The target is a bacterial toxin 24 domain-containing protein from Lactobacillaceae.

Target sequence: MKNKDYNYLHNLPKSTDKNHLFCAPFGKQTSFKGTGTLDPNENFRVVQNRKGHRRNNNLTYILFYKQNNIMIRIDINGQRHEGIETPHVHIFDETHNNGLEAIPLSKLPNYDTTDDVVQSLCEFLKYNNFNTKGLMISPSTA

Starting minibinder: NAEEEYEELAKNVIEWAENFYAEAGFDDDDAIDFLLDLASIYLDEVAKPGTELSEEEKEEAAQNFKQMLSQYGDIGEKLFDGIREQLEAN

In silico complex, binder last:
Amino acid sequence: MKNKDYNYLHNLPKSTDKNHLFCAPFGKQTSFKGTGTLDPNENFRVVQNRKGHRRNNNLTYILFYKQNNIMIRIDINGQRHEGIETPHVHIFDETHNNGLEAIPLSKLPNYDTTDDVVQSLCEFLKYNNFNTKGLMISPSTA
Amino acid sequence: NAEEEYEELAKNVIEWAENFYAEAGFDDDDAIDFLLDLASIYLDEVAKPGTELSEEEKEEAAQNFKQMLSQYGDIGEKLFDGIREQLEAN
């Protein structure tokens, strides 16, 4: 996506559609719908992925704008990629070659690189300008 | 139960996709892992029990998934076609 569009959508204030989020069980994935706080036509989806297709202990976050626009992917745990170890991030703007470039997560200012499934989800939401005030995040449902 | 049956189906489709890449000689592990993650997201969206998508919305999701995979050229397009065939066979 163009840098201007990415910057607008990244900085757009967002809210999750539910006030209580449950993390994915180990080895599974779940998604959470979001909406622009001031623009209800702007729709988002956050994916918390704990499926280790070829690897155990996977923890990956993907933000989608609408159905098919990937904004950002953050790999906290997982297999080493060429030249860049986890944790790393793919930003789907022009500056980062539409997500083909991986950069260290430490390059994102003030990003807490925790691998806790609750705290890391909260950090991903905060980074993407979701309102987390009053939001409850729990481990997987029983 | 239906959720366990879905997870087994999804696991089998993803295992097929892994073998497809191995047989094709595609060795970009970063791209493979991402494409498998996208496939899992797609399967959860269209095939998971309790999906609220209409048949029209499922077809739109399929075209969107195809478009994301096509960014990886021929290998992504062949993966899409193969996943659709695996789902139709099951």
């Amino acid at each position: 996506m163009k840098n201007k569009d990415y910057n607008y959508l990244h900085n757009l204030p967002k809210s999750t559609d539910k006030n209580h989020l449950f993390c994915a069980p180990f080895g599974k994935q779940t998604s959470f719908k979001g909406t622009g706080t001031l623009d209800p036509n702007e729709n988002f989806r956050v994916v918390q992925n704990r499926k280790g297709h070829r690897r155990n202990n996977n923890l990956t976050y993907i933000l989608f704008y609408k159905q098919n626009n990937i904004m950002i992917r953050i790999d906290i745990n997982g297999q080493r990629h060429e030249g860049i170890e986890t944790p790393h991030v793919h930003i789907f703007d022009e500056t980062h070659n539409n997500g083909l470039e991986a950069i260290p997560l430490s390059k994102l200012p003030n990003y807490d690189t925790t691998d806790d499934v609750v705290q890391s989800l909260c950090e991903f939401l905060k980074y993407n300008n979701f309102n987390t005030k009053g939001l409850m995040i729990s481990p997987s449902t029983a | 139960n239906a959720e366990e049956e879905y997870e087994e189906l999804a696991k089998n489709v993803i295992e097929w996709a892994e073998n497809f890449y191995a047989e094709a000689g595609f060795d970009d592990d970063d791209a493979i892992d991402f494409l498998l993650d996208l496939a899992s997201i797609y399967l959860d969206e269209v095939a998971k029990p309790g999906t609220e998508l209409s048949e029209e919305e499922k077809e739109e999701a399929a075209q969107n998934f195809k478009q994301m995979l096509s960014q990886y050229g021929d290998i992504g397009e062949k993966l899409f076609d193969g996943i659709r065939e695996q789902l139709e066979a099951n």

Nothing here was measured experimentally; the structures and the binding effects are all computational predictions.

## Round 1: L38M/E45Q

The paired substitutions L38M/E45Q in binder helix 2 scored far above the starting design. Leu38 had rested against target Ile70, whereas Met38 lay against Phe64. Glu45 had formed a salt bridge with target Arg45 and a hydrogen bond to Gln67; neutral Gln45 leaned on Arg45 and bonded to both Gln67 and Asn68. Binder Ser40 also gained hydrogen bonds to target Gln29 and Lys51.

Flexible methionine may suit the hydrophobic patch, and an amide the polar loop beside it, but neither substitution can be credited alone. The pair became the working design.

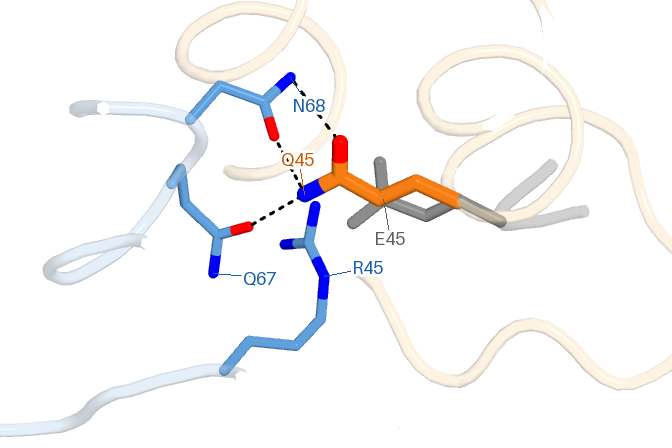
E45Q beside target Arg45, Gln67 and Asn68, with the old side chain in gray, the new one in orange and target residues in blue. Only one of the repeated predictions is pictured each time, with dashes for its possible hydrogen bonds; the text counts only contacts that most of the models share.

## Round 2: D30N

D30N in helix 2 left the modelled interaction essentially unchanged and was not kept. Asp30's salt bridge with target Arg73 gave way to packing of Asn30 against His81 and Ile84. Either that bridge was worth little or the new contacts made up for it.

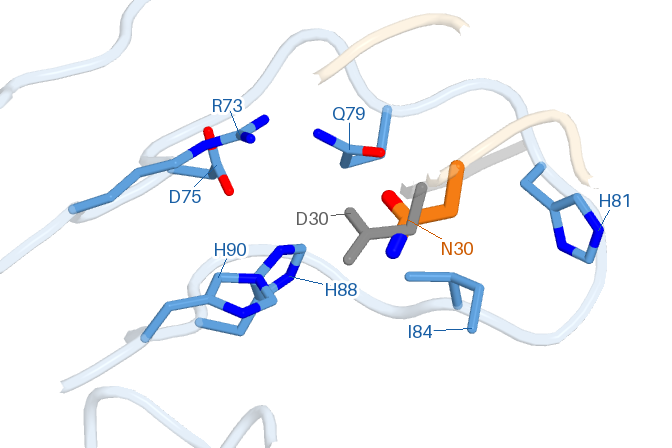
D30N among target residues including Arg73, His81 and Ile84.

## Round 3: F65P

F65P in helix 3 was computed to be strongly unfavorable. Phe65 had only grazed target Asn68, and Pro65 made no lasting contact. Proline lacks the backbone NH that a helix needs, so the damage probably began in the binder's own fold. Consistent with that, contacts were lost over on helix 2, including Asp37's salt bridge to target Arg55.

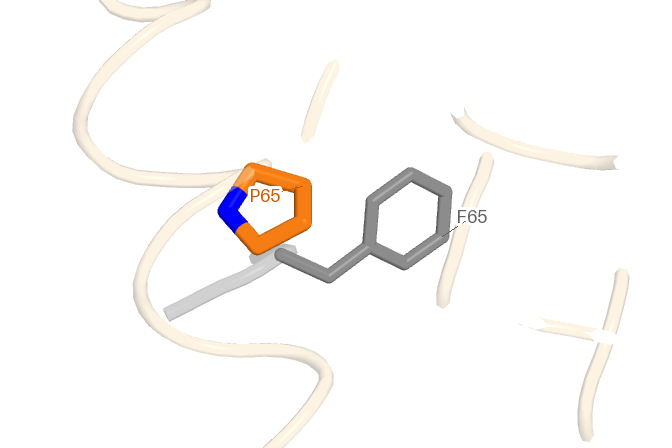
F65P, with the old binder laid onto the new pose and no target residue near enough to draw.

## Round 4: A61Y

With A61Y in helix 3, the modelled interaction got much weaker. Ala61 had a backbone hydrogen bond to target Asn68, while Tyr61 merely pressed against that residue. Binder Asp33 and Asp37 also lost contacts with target Arg55. The ring was probably too bulky to sit beside the Asn68 loop without shifting the binder.

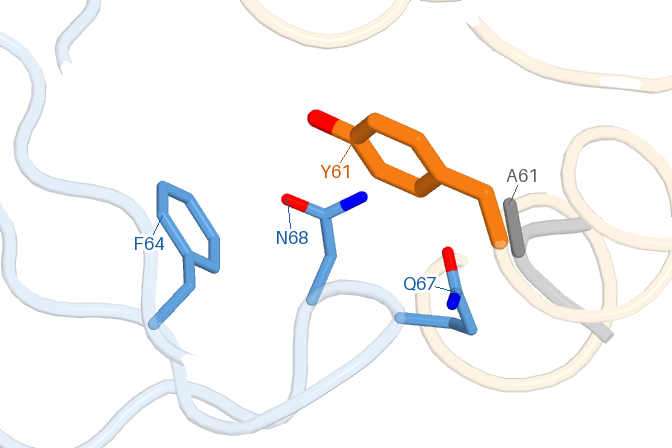
A61Y near target Phe64, Gln67 and Asn68.

## Round 5: D33T

D33T in helix 2 scored below the working design. Thr33 still touched target Arg55 but could not replace Asp33's salt bridge to Arg54, and binder Asp29 lost its backbone hydrogen bond to Arg54 too. This basic target loop seems to prefer an acidic partner here.

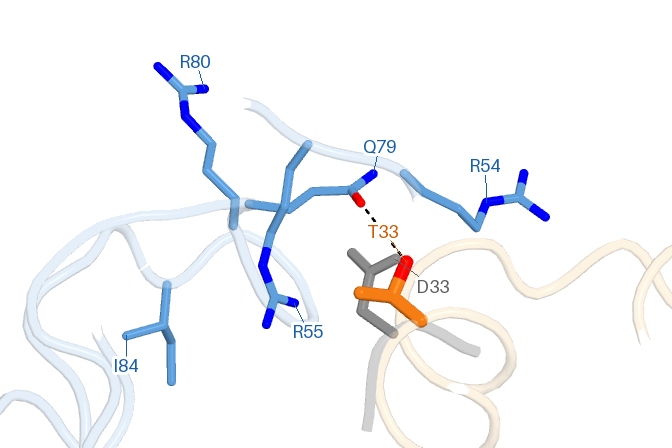
D33T with nearby target residues, including Arg54 and Arg55.

## Round 6: D29M

The modelled interaction got weaker with D29M in helix 2. Met29 preserved the backbone hydrogen bond to target Arg54 but exchanged the salt bridge for simple packing, and binder Leu36 lost touch with the same arginine. A nonpolar side chain is probably a poor substitute for one that can hydrogen-bond to the guanidinium group.

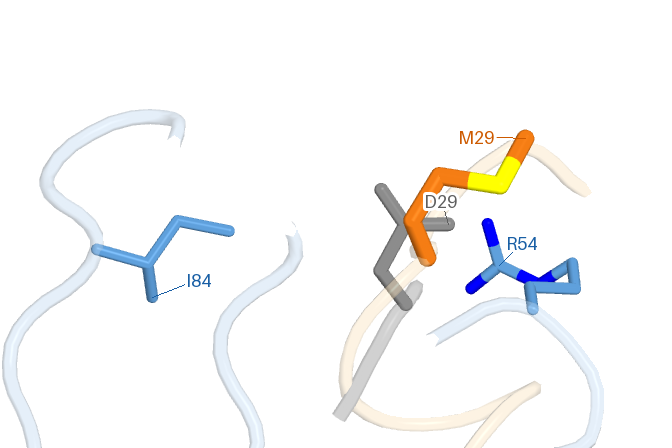
D29M next to target Arg54 and Ile84.

## Round 7: E18K

E18K, a charge reversal in helix 1, was computed to be favorable. Glu18 had hardly reached target His53 and Arg54, whereas Lys18 lay against His53 and hydrogen-bonded to its backbone. Lysine can donate a hydrogen bond to a backbone carbonyl, which glutamate cannot, and this may explain why a positive residue worked beside a basic loop. Binder Asp37 also traded a hydrogen bond to target His53 for a salt bridge with Arg73. E18K joined the working design.

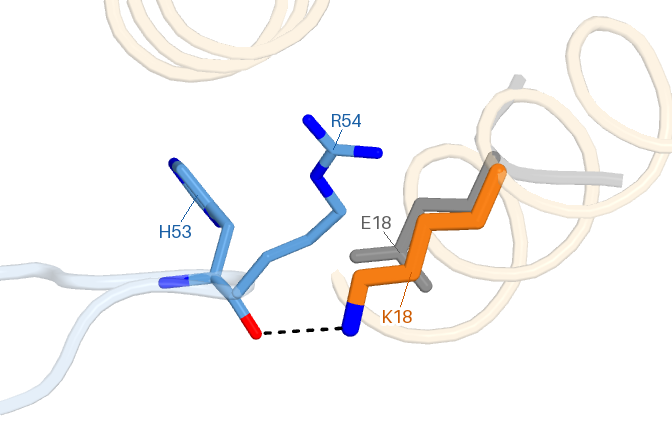
E18K alongside target His53 and Arg54.

## Round 8: D37K

D37K, a charge reversal in helix 2, scored far below the working design. Asp37 had formed salt bridges with target Arg55 and Arg73, despite lying near the like-charged Asp75. The variant could not be placed reliably, so its contacts are unknown, but repulsion between lysine and the arginines is a plausible cause.

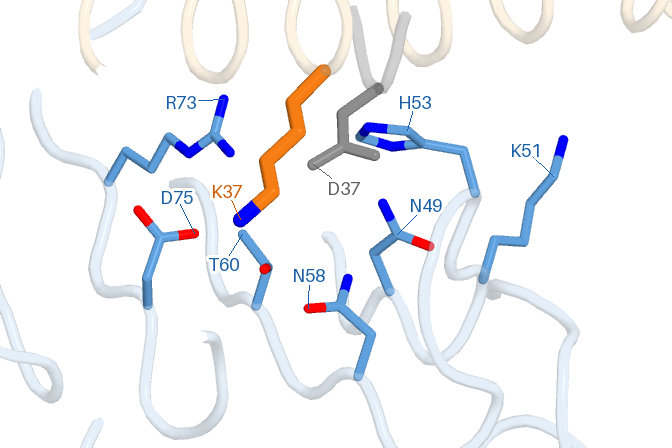
D37K with target residues including Asn49, Arg73 and Asp75.

## Round 9: A61Q

A61Q in helix 3 made the modelled interaction much weaker. Gln61 hydrogen-bonded to target Gln67, but alanine's backbone bond to Asn68 disappeared, as did binder Gln45's bonds to both residues. Like tyrosine, glutamine may be too long to fit against this loop.

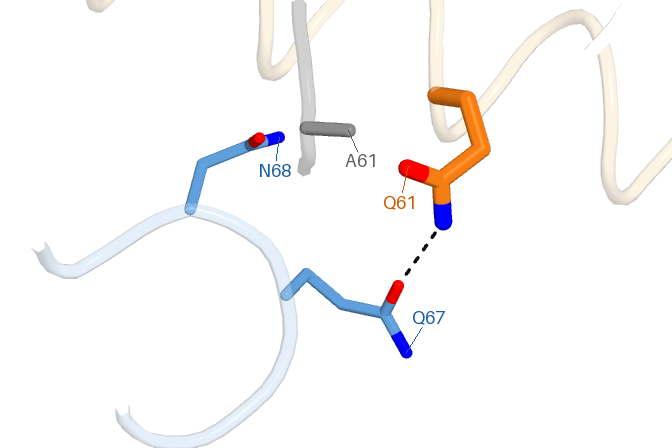
A61Q facing target Gln67 and Asn68.

## Round 10: I14S/Y72K

Together, I14S/Y72K were computed to be highly unfavorable. Ile14 in helix 1 had packed against target His53, and Tyr72 in helix 3 against Leu100; Ser14 and Lys72 only brushed those partners. Lost nonpolar packing is the likely cost, though this round cannot divide it between the two sites.

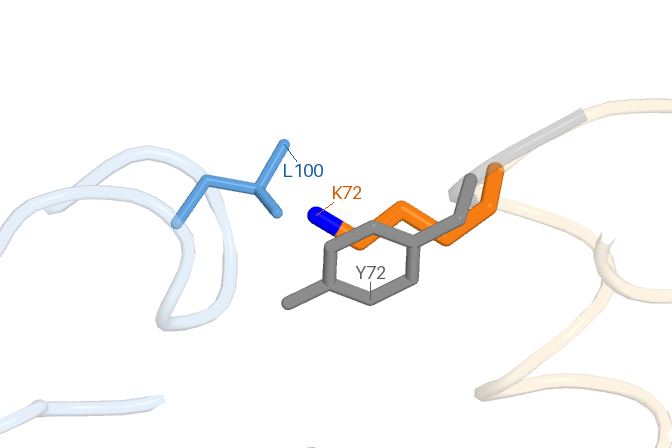
Y72K beside target Leu100.

## Round 11: Y72S

Y72S on its own scored far below the working design. Ser72 had no stable hold on target Leu100, and binder Asp33, Leu36 and Asp37 lost contacts with target Arg54 or Arg55. With Ile14 intact, replacing the tyrosine was enough to do harm, suggesting that its ring helps seat the whole binder.

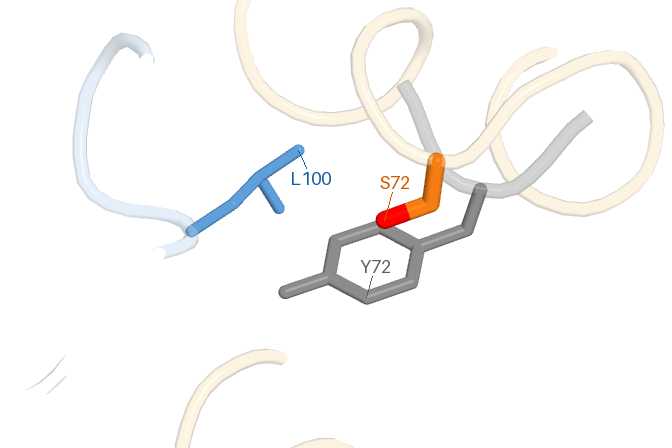
Y72S beside target Leu100.

## Round 12: D29N

D29N in helix 2 scored about level with the working design, which retained Asp29. Asn29 kept the backbone hydrogen bond to target Arg54 and replaced the salt bridge with a side-chain hydrogen bond. Set against D29M, this suggests that a polar contact matters more here than the charge itself.

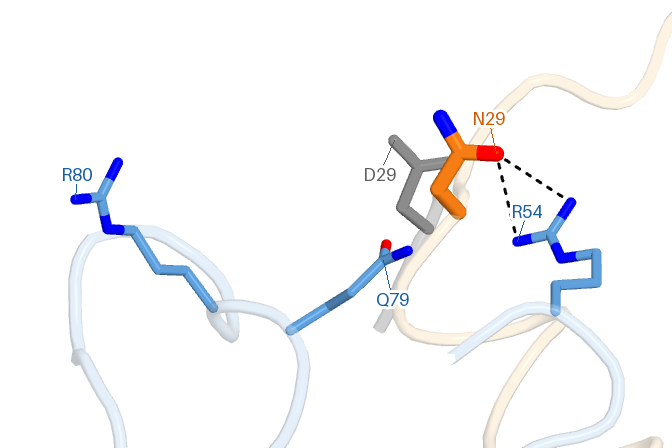
D29N near target Arg54, Gln79 and Arg80.

## Round 13: D37E

The modelled interaction got much weaker with D37E in helix 2. Glu37 kept the salt bridge to target Arg73 and reached Asn49, Thr60 and Ile62, but no longer paired with Arg55 and remained close to Asp75. The extra methylene probably moved the carboxylate out of its best position between the arginines. Conserving the charge and adding new partners did not compensate.

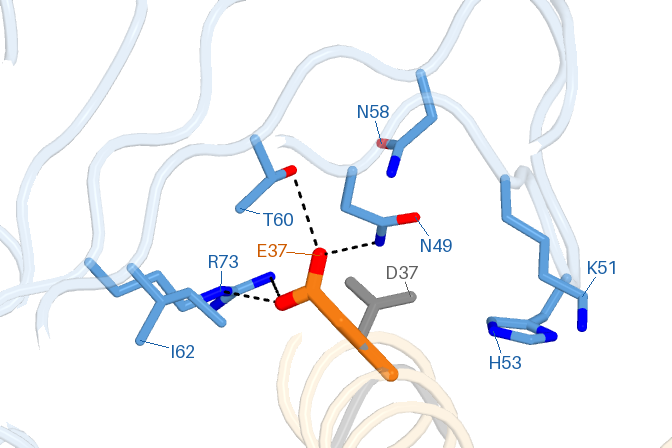
D37E among target residues including Asn49, Thr60, Ile62 and Arg73.

## Round 14: D44N

D44N in helix 2 was computed to be very unfavorable. Asn44 still touched target Gln29 but lacked Asp44's hydrogen bond to it. Farther away, binder Lys18 let go of target His53. A carboxylate is a better acceptor than an amide, which may matter here, although the local change alone hardly explains so large an effect.

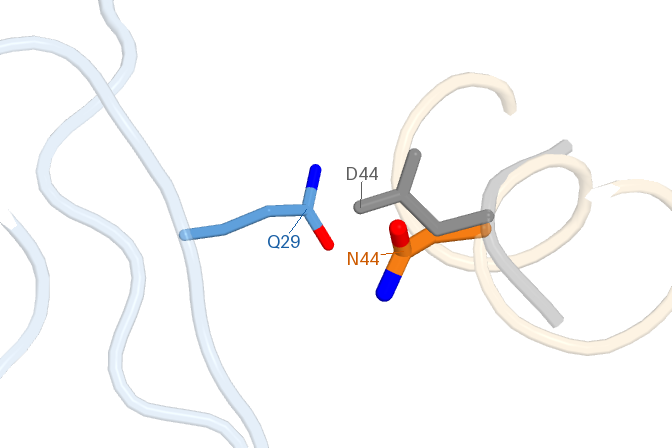
D44N next to target Gln29.

## Round 15: A61N

With A61N in helix 3, the modelled interaction got stronger. Where alanine had offered only a backbone bond to target Asn68, Asn61 hydrogen-bonded to both Gln67 and Asn68 and nestled against the latter. Binder Gln45 lost its bonds to those residues, as it had with A61Q, and also its bond to target Arg45. Asparagine appears short enough to fit and take over that role on the loop, where glutamine and tyrosine could not. The substitution was carried forward.

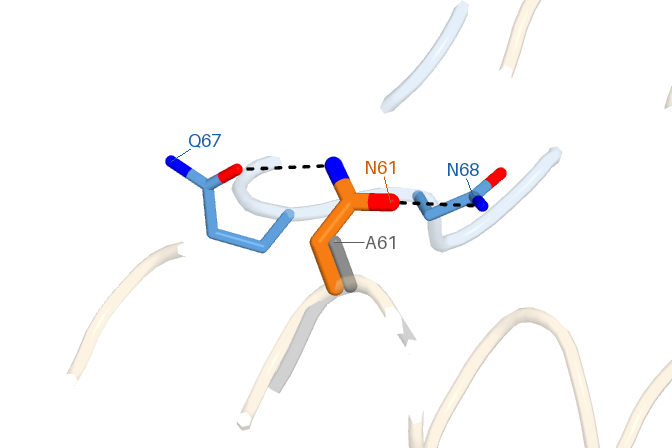
A61N facing target Gln67 and Asn68.

## Round 16: D33L

D33L in helix 2 scored far below the updated working design. Asp33 had a salt bridge to target Arg54, packing with Arg55 and a hydrogen bond to His81. Leu33 only lay against Arg54 and Gln79. As with threonine, removing the carboxylate probably cost the binder part of its grip on the basic loop.

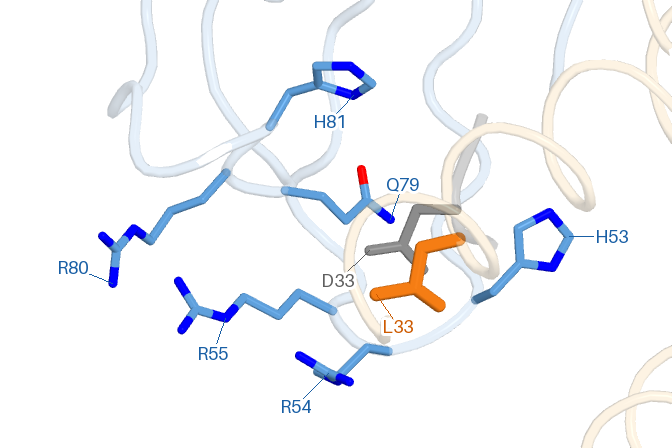
D33L with target residues including Arg54, Arg55, Gln79 and His81.

## Round 17: S40T

S40T in helix 2 was computed to be strongly unfavorable. Ser40 had hydrogen-bonded to target Gln29 and Lys51, and the variant gave no trustworthy pose to compare. Threonine's added methyl group may crowd the site or suit the helix less well, but that is conjecture.

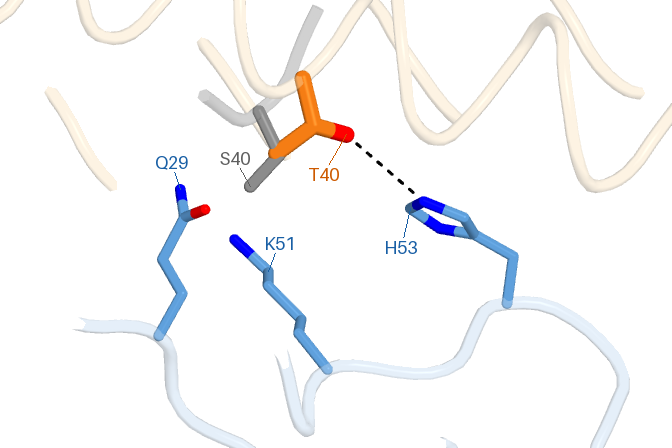
S40T near target Gln29, Lys51 and His53.

## Round 18: I14L/N64V

I14L/N64V left the modelled interaction far weaker. Ile14 in helix 1 had rested on target His53, while Asn64 in helix 3 had touched Asn68 and hydrogen-bonded to Asn69 and the Gln67 backbone. Valine's side chain cannot make such bonds, which may be part of the cost. The variant's placement was uncertain, however, and neither substitution was tested alone.

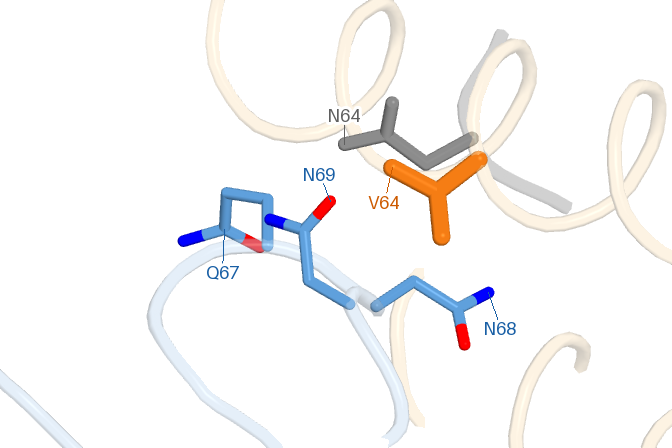
N64V with target Gln67, Asn68 and Asn69, the variant laid onto the earlier design's pose.

## The resulting design

The best design came from round 15. It carried E18K/L38M/E45Q/A61N, scored far above the start and had a confidently predicted interface.

Final sequence: NAEEEYEELAKNVIEWAKNFYAEAGFDDDDAIDFLLDMASIYLDQVAKPGTELSEEEKEENAQNFKQMLSQYGDIGEKLFDGIREQLEAN

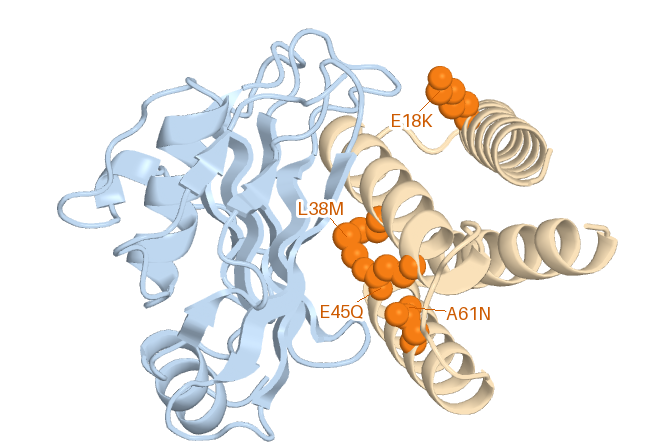
The whole final complex, with the target in pale blue, the binder in pale orange and the side chains changed by E18K/L38M/E45Q/A61N as orange spheres.

## What the predictions favor

The predictions favor a binder whose helix 2 presents short acidic side chains to the target's arginines: Asp33 for Arg54, and Asp37 for Arg55 and Arg73. Neutral asparagine was tolerated at binder positions 29 and 30. Along the same helix, Phe34, Met38 and Ile41 covered the hydrophobic patch of target Val47, Phe64, Ile70 and Phe92, although positions 34 and 41 were never varied and Met38 was only tested together with Gln45. Small polar Ser40 and acidic Asp44 were preferred opposite target Gln29.

On the flanking helices, the models favor Lys18 reaching the backbone of target His53, a compact amide at position 61 against target Gln67 and Asn68, and the ring of Tyr72 on target Leu100. Binder Ile14 and Asn64 look worth keeping, though the evidence comes from paired substitutions.

The predictions argue against lengthening or reversing the acid at binder position 37, removing it at 33 or 44, and putting a nonpolar side chain at 29. They also disfavor threonine at 40, long or bulky residues at 61, proline at 65 and loss of the ring at 72.